Reading a nanobody interface, one mutation at a time

Our target is the Hpt domain-containing protein from Roseivivax, possibly one domain of it: MAPISMLAPQEPARLDIEILSDLYGDMGPSAAEEAVCRAMEELALRLAEAERAFRGDDWLELGNGLRRVTAIARQIGMVGLVRVARDCRACLEAGDSVALAATLARLLRTGEKSLLALWDRPGLLP
Our binder is a nanobody, numbered straight along its chain, and it starts as: QVQLVEYGGGSVQAGGYLRLSCVASGSIPISISMGWYRQAPGKERELVASITFINTTNYADSVKGRFTISRDNAKNTVYLQMNSLKPEDTAVYYCAARSFSPSRRDYWGQGTQVTVSS

Predicted structure:
Amino acid sequence: MAPISMLAPQEPARLDIEILSDLYGDMGPSAAEEAVCRAMEELALRLAEAERAFRGDDWLELGNGLRRVTAIARQIGMVGLVRVARDCRACLEAGDSVALAATLARLLRTGEKSLLALWDRPGLLP
Amino acid sequence: QVQLVEYGGGSVQAGGYLRLSCVASGSIPISISMGWYRQAPGKERELVASITFINTTNYADSVKGRFTISRDNAKNTVYLQMNSLKPEDTAVYYCAARSFSPSRRDYWGQGTQVTVSS
Repeated sequence: MAPISMLAPQEPARLDIEILSDLYGDMGPSAAEEAVCRAMEELALRLAEAERAFRGDDWLELGNGLRRVTAIARQIGMVGLVRVARDCRACLEAGDSVALAATLARLLRTGEKSLLALWDRPGLLP
Repeated sequence: QVQLVEYGGGSVQAGGYLRLSCVASGSIPISISMGWYRQAPGKERELVASITFINTTNYADSVKGRFTISRDNAKNTVYLQMNSLKPEDTAVYYCAARSFSPSRRDYWGQGTQVTVSS
């Protein structure tokens, strides 16, 4: 019997600690904190805009928004969010409206969890 | 400099309704969440309702079904519709926002009084 975890991981938002640690090491703690906070703000904005584009059937803007979400998430190590965004983009390109609605809902929830996990995290380094 | 200002408080009779609004001034394009807290005399401040940037809501059990939180991102405003008010809802109501500030501080309004008489 295949383990349930292989098919639908119930993992919380996944963060790549090495990407975040490298940012703090390269920029110093204060500058890295500001950069991460700005990226998180932009990510929240782009997620909200993607939801609005979907509700308005603005598929061009949805595609642009999903690319922006992917880029920001990659920069700050939100690897789980990157995967969900890629799935969402694939559904959009395939024209599968049912799968698109489902993956977008997952994207928004994963984005919320990722932002909260990073925001509530005590400093990445001591 | 972000400031939160509450509007819509006042006095009503039990069974009545009020609508609170909270307007954020300054240049905050989006907050992680916004919410309403209340504090009655002699009691601790408690969460009443919160709403995230994707409209996920949370309510205290004591207000579920009676209060509704909503958000207008274009106006940087959050609302609390309070129906079927009870005397135990009497409190100072505070708006709060969790922003993406590097200081990681929450922002709070000065509060607005809600008084519900029998």

The structures and the binding predictions discussed here all come from computation; nothing was measured in a laboratory.

The site on the target is mostly helical. One part is acidic, with Glu33, Glu34, Glu41 and Glu42. Beside it lies a greasy stretch, with Ala44, Leu45, Leu47, Leu108, Leu115 and Leu116, and Glu112 sits among those leucines. At the far end come Trp119 and Asp120. The nanobody reaches this surface with all three of its loops, CDR1, CDR2 and CDR3. We make each variant from the working design, meaning the best one so far, and compare it with that design.

We begin in CDR1 with Ile32Gly. The binder's Ile32 rests against the target's Trp119. This variant ranks worse, so the starting design stays. The model offers no dependable placement for Gly32, so we can't read new contacts. A likely reason is that glycine has no side chain to lay against the tryptophan.

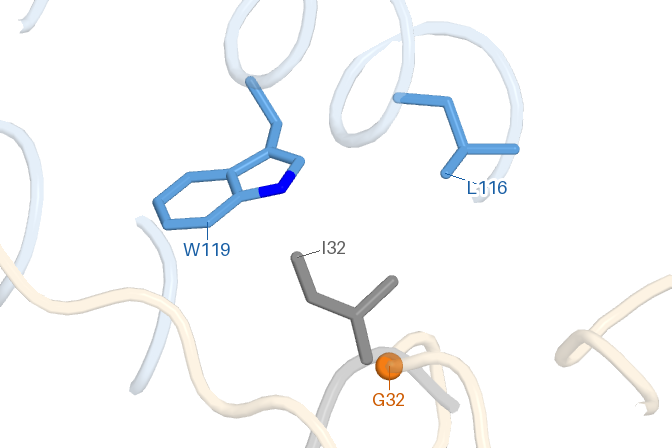
Ile32Gly in close-up, with the old side chain gray, the new one orange, and the target's Leu116 and Trp119 blue. These views use one predicted model apiece and draw its polar contacts as dashes; a bond that most other predictions lack is treated as absent in the text.

Next, in CDR3, Pro102Asn. The binder's Pro102 sits against the target's Cys37. Predicted binding is about unchanged, and the mutation is not kept. Asn102 makes only slight contact with Glu34 and Cys37, and the binder's Phe100 lets go of Ala44. Meanwhile the binder's Arg104 gains a hydrogen bond to the backbone of the target's Arg121, which may offset the losses.

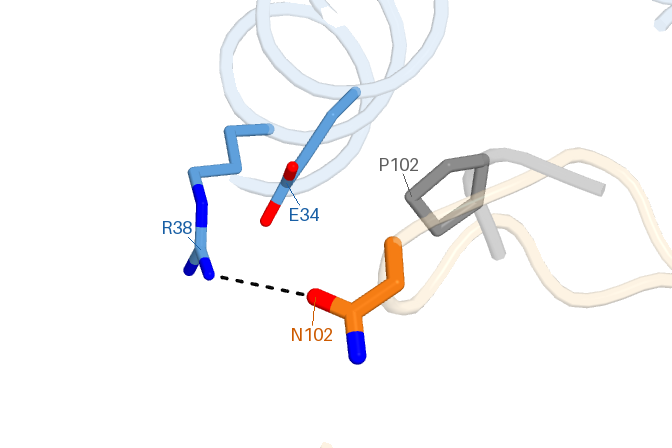
Pro102Asn, with the old binder laid onto the new pose and the target's Glu34 and Arg38 drawn.

Now CDR2, and Phe53Ile. The binder's Phe53 lies among the target's Ala44, Leu47, Glu112 and Leu115. By the model, this variant is much less likely to bind, and we leave the working design alone. Again there is no trustworthy pose to inspect. Isoleucine is greasy too, so the loss probably reflects the size and flat aromatic ring of phenylalanine.

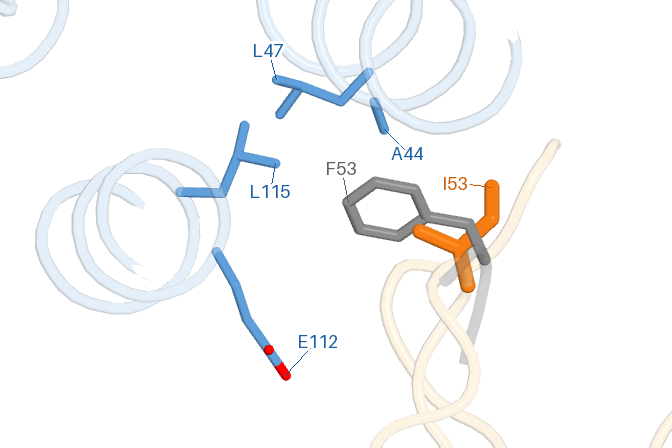
Phe53Ile, shown with the target's Ala44, Leu47, Glu112 and Leu115.

Back to CDR3 for Phe100Leu. The binder's Phe100 touches the target's Met40, Glu41 and Ala44. The variant ranks about level with the working design, which stays in place. Leu100 keeps Met40 and Glu41 and swaps Ala44 for Trp119. Elsewhere, the binder's Ile30 loses Ala44 and Pro102 loses Cys37, while Arg104 gains a bond to the backbone of Arg121. Leucine is still greasy, which may be enough here.

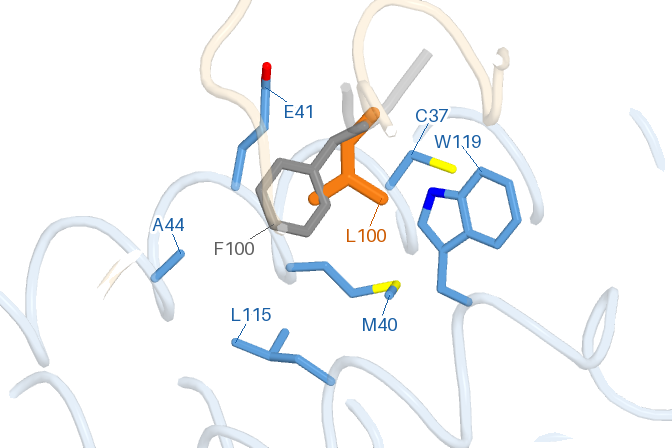
Phe100Leu, shown with the target's Cys37, Met40, Glu41, Ala44, Leu115 and Trp119.

We return to position 32 with Ile32Leu. The binder's isoleucine, remember, touches Trp119. This mutation is expected to help, and Leu32 enters the working design. It holds on to Trp119 and also reaches the target's Leu116. The two side chains are equally greasy and the same size, so the gain plausibly comes from leucine's different shape.

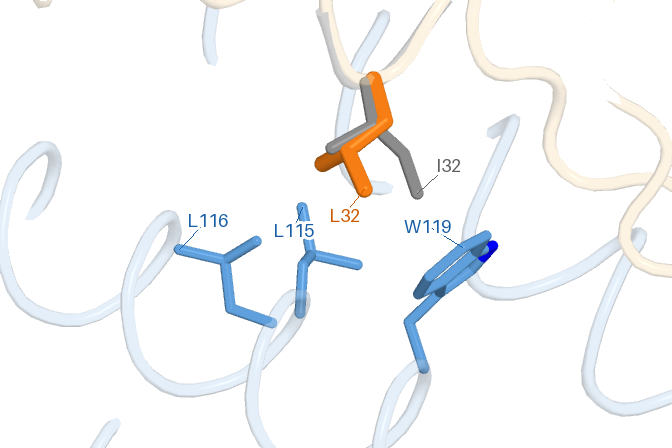
Ile32Leu, shown with the target's Leu115, Leu116 and Trp119.

Two mutations come together now: Ile28Tyr in CDR1 and Asp106Val in CDR3. The binder's Ile28 only grazes the target's Glu41, and its Asp106 has no steady contact. Predicted binding is stronger, and both changes are carried forward. Tyr28 has no steady contact with the target, while Val106 lies against Trp119. The binder's Arg98 now forms a salt bridge with the target's Asp120, and Arg104 reaches Met40 and the backbone of Leu118, though Pro102 loses Glu34 and Cys37. The contacts point toward Val106, perhaps because a greasy side chain suits tryptophan, but the pair was never separated.

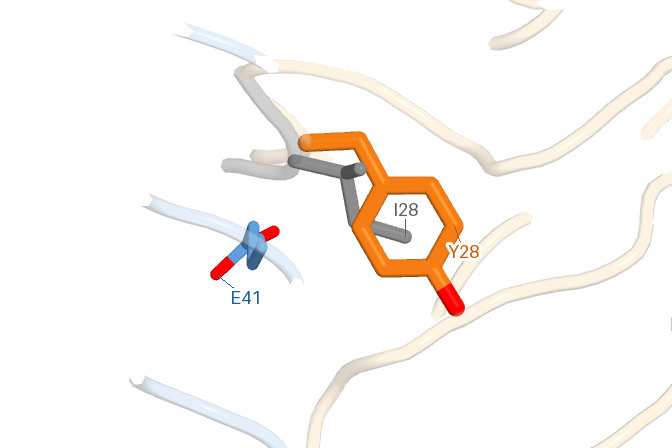
Ile28Tyr, shown with the target's Glu41.

At position 53 again, we try Phe53Lys. The binder's phenylalanine still spans Ala44, Leu47, Glu112 and Leu115. The variant ranks far worse and is dropped. Lys53 keeps only Ala44, and Arg98 loses its salt bridge with Asp120. Despite Glu112 nearby, no salt bridge to it appears. A charged side chain is probably a poor substitute among leucines.

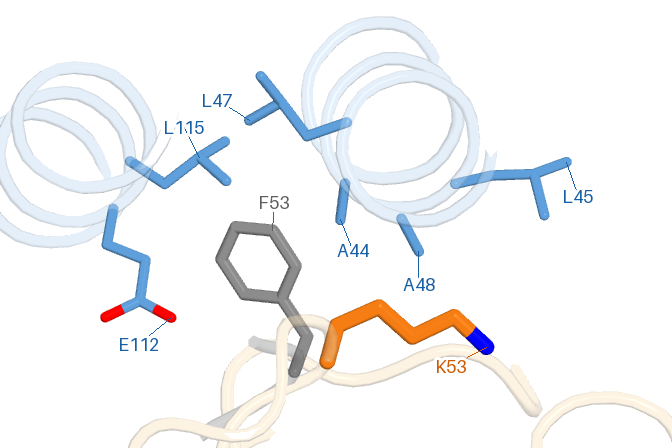
Phe53Lys, shown with the target's Ala44, Leu45, Leu47, Ala48, Glu112 and Leu115.

The next variant is Ser101Asp in CDR3. The binder's Ser101 makes only light contact with the target's Glu41. By the model, it is about as likely to bind as before, and the working design stands. Asp101 has no steady contact. Around it, the binder's Arg104 gives up its salt bridge with Glu33 and its bond to the backbone of Leu118, while Arg105 picks up Trp119, including a hydrogen bond to its backbone. One arginine's gains may roughly cover the other's losses.

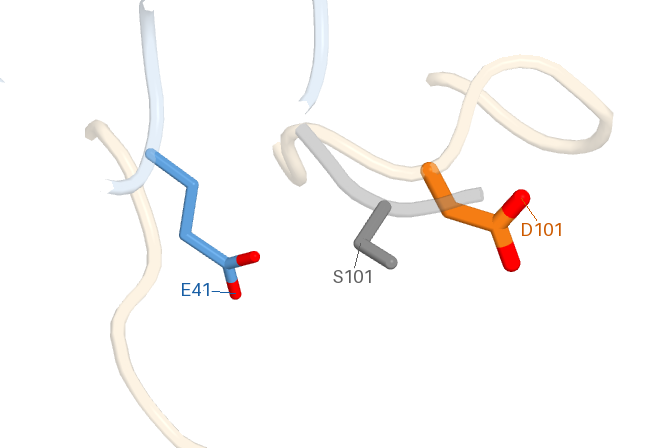
Ser101Asp, shown with the target's Glu41.

Then Arg98Ile, also in CDR3. The binder's Arg98 lies against the target's Trp119 and forms a salt bridge with Asp120. The mutation is expected to hurt, and Arg98 stays. Ile98 still touches Trp119 but cannot pair with Asp120. The whole binder shifts, and Phe100 and Val106 both lose Trp119. The missing positive charge is the likeliest cause.

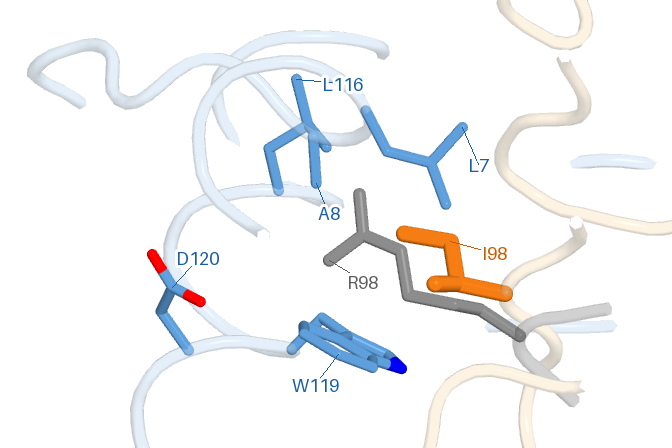
Arg98Ile, shown with the target's Leu7, Ala8, Leu116, Trp119 and Asp120.

In CDR1 we come to Pro29Arg. The binder's Pro29 rests against the target's Glu41. This variant ranks better, and Arg29 joins the working design. It forms salt bridges with Glu41 and Glu42 and touches Leu45. There are costs: the target's Arg46, of like charge, is close by, and the binder's Arg104 loses Met40. On balance, a positive charge seems to suit this acidic patch.

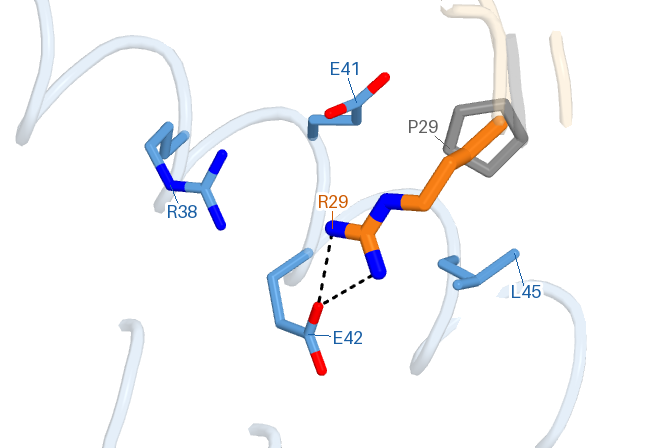
Pro29Arg, shown with the target's Arg38, Glu41, Glu42 and Leu45.

Position 53 gets a third test, Phe53Glu. The binder's phenylalanine has the same four target neighbors as before. Predicted binding is much weaker, and the working design is unchanged. Glu53 keeps only Ala44. Negative charge is likely unwelcome here, beside greasy residues and the target's own Glu112.

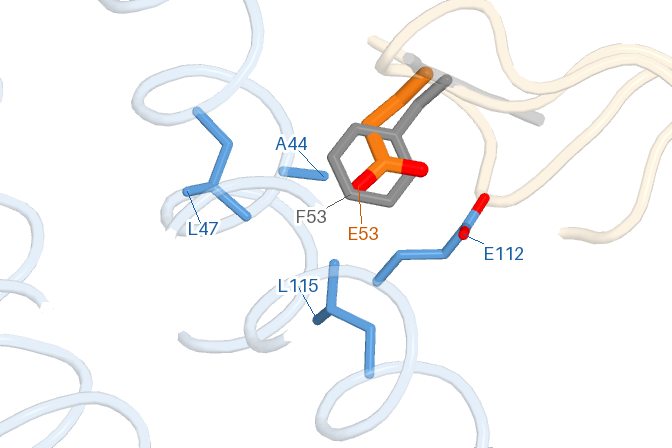
Phe53Glu, shown with the target's Ala44, Leu47, Glu112 and Leu115.

Another pair follows: Ile30Lys in CDR1 and Arg104Lys in CDR3. The binder's Ile30 touches the target's Glu41, Ala44 and Leu45. Its Arg104 now has a salt bridge with Glu33, contacts with Cys37 and Trp119, and hydrogen bonds to the backbone of Leu118, Trp119 and Arg121. Together the mutations are expected to hurt badly, and neither is kept. Lys30 just brushes Glu41, Lys104 has no steady contact, and Arg29 loses Glu42. Lysine keeps the charge but can make fewer hydrogen bonds than arginine, which may matter at 104; the pair can't tell us each change's share.

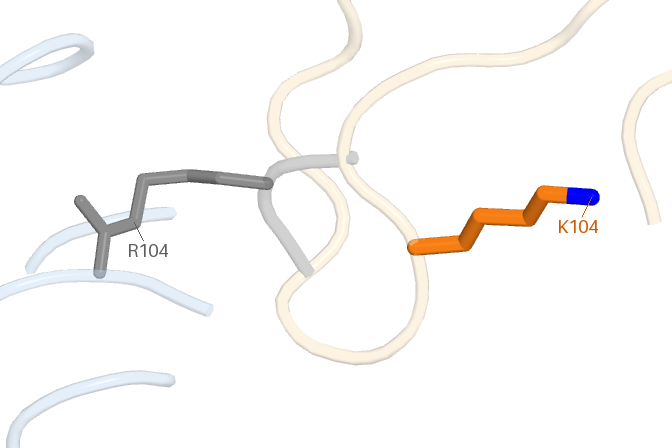
Arg104Lys, with the old binder laid onto the new pose and no target residue close enough to be drawn.

Arg104Met tests that position alone. The binder's arginine has the same wide set of target contacts we just listed. The variant is less likely to bind, by the model, and we keep Arg104. Met104 finds no steady contact, the binder shifts, and Arg98 loses both Trp119 and its salt bridge with Asp120. Methionine has neither the charge nor the hydrogen bonding, a probable reason for the drop.

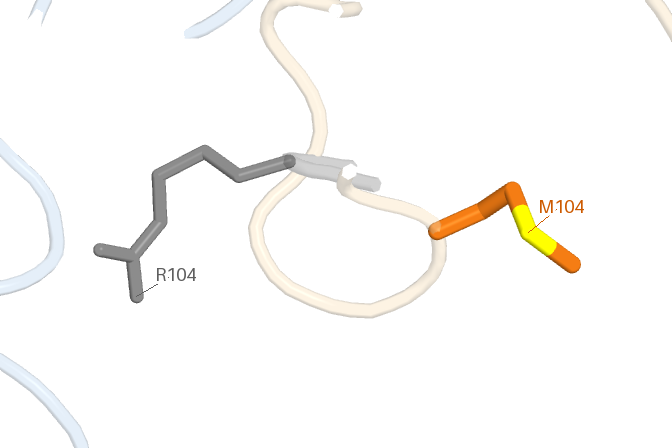
Arg104Met, with the old binder laid onto the new pose and no target residue close enough to be drawn.

Over in CDR2, consider Ile54Tyr. The binder's Ile54 sits against the target's Leu108 and Glu112. The variant ranks worse, so isoleucine remains. Tyr54 keeps both neighbors and adds a hydrogen bond to Glu112. However, the binder's Thr52 and Thr56 lose theirs to that same glutamate, and Arg98 loses its salt bridge with Asp120. The bulkier side chain probably disturbs more than it adds.

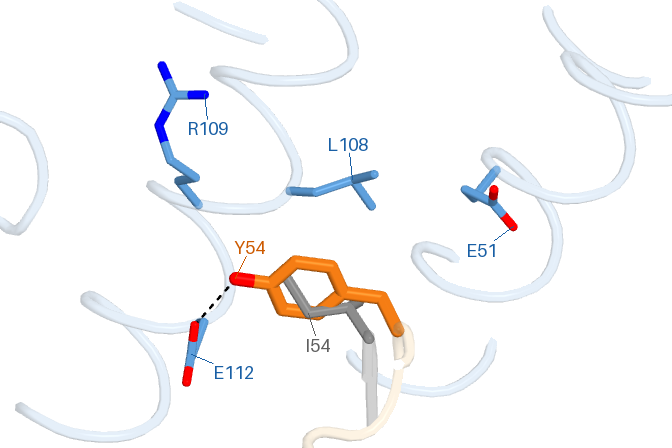
Ile54Tyr, shown with the target's Glu51, Leu108, Arg109 and Glu112.

In CDR3 comes Ser103Thr. The binder's Ser103 has a faint contact with the target's Cys37. Predicted binding is about the same, and serine stays. Thr103 rests against Glu33 instead, and Arg29 adds a hydrogen bond from its own backbone to Glu41. The contacts don't explain why these additions bring no gain.

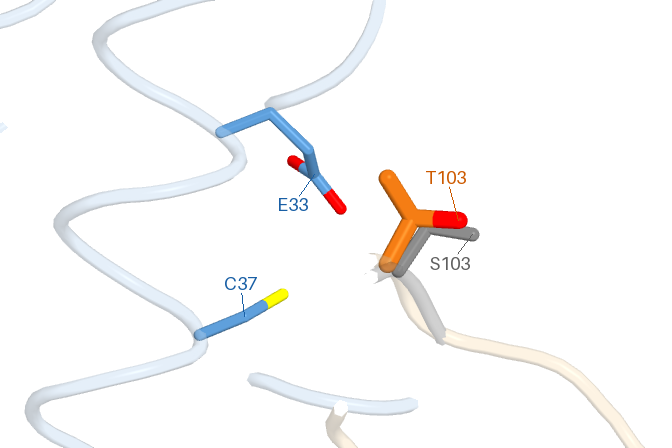
Ser103Thr, shown with the target's Glu33 and Cys37.

Finally, Arg104Ser and Arg105Gln are made together. The binder's Arg104 has its salt bridge with Glu33 and its backbone bonds near Trp119, while Arg105 only skims Trp119. This variant ranks far worse, and the working design holds. Neither new side chain has a steady contact, and Arg98 loses both Trp119 and Asp120. Losing two positive charges beside an acidic surface is a plausible cause, though the shares remain unknown.

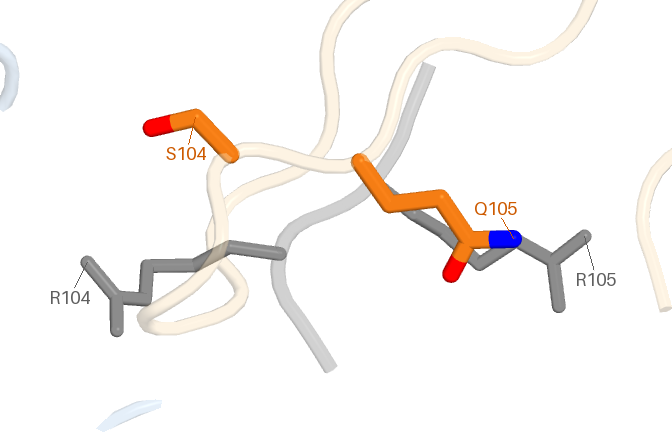
Arg104Ser and Arg105Gln, with the old binder laid onto the new pose and no target residue close enough to be drawn.

So the best design carries Ile28Tyr, Pro29Arg, Ile32Leu and Asp106Val, and it ranks far better than the start: QVQLVEYGGGSVQAGGYLRLSCVASGSYRISLSMGWYRQAPGKERELVASITFINTTNYADSVKGRFTISRDNAKNTVYLQMNSLKPEDTAVYYCAARSFSPSRRVYWGQGTQVTVSS

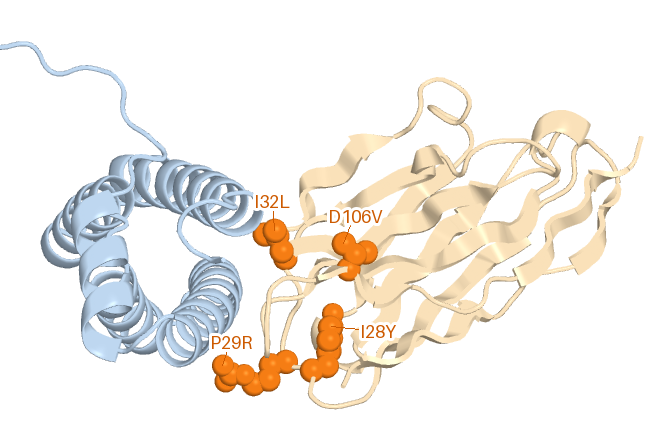
The whole final complex, with the target pale blue, the binder pale orange, and the side chains that differ from the start as orange spheres.

What does this target want from a binder? The predictions favor a large aromatic side chain at 53, set among Ala44, Leu47, Glu112 and Leu115; isoleucine, lysine and glutamate all rank far worse there. They favor arginine at 29, facing Glu41 and Glu42, and at 98, where it meets Trp119 and Asp120. Arginine also looks best at 104: methionine alone ranks worse, and lysine and serine fail in company with other mutations. At 32, leucine is preferred to isoleucine, and glycine is to be avoided. At 54, isoleucine is preferred to tyrosine, which unsettles the threonines' bonds to Glu112. Valine at 106 looks useful against Trp119, but it arrived with Tyr28, so that lesson is tentative. Positions 100, 101, 102 and 103 tolerated the single changes tried, so they look like places with some freedom.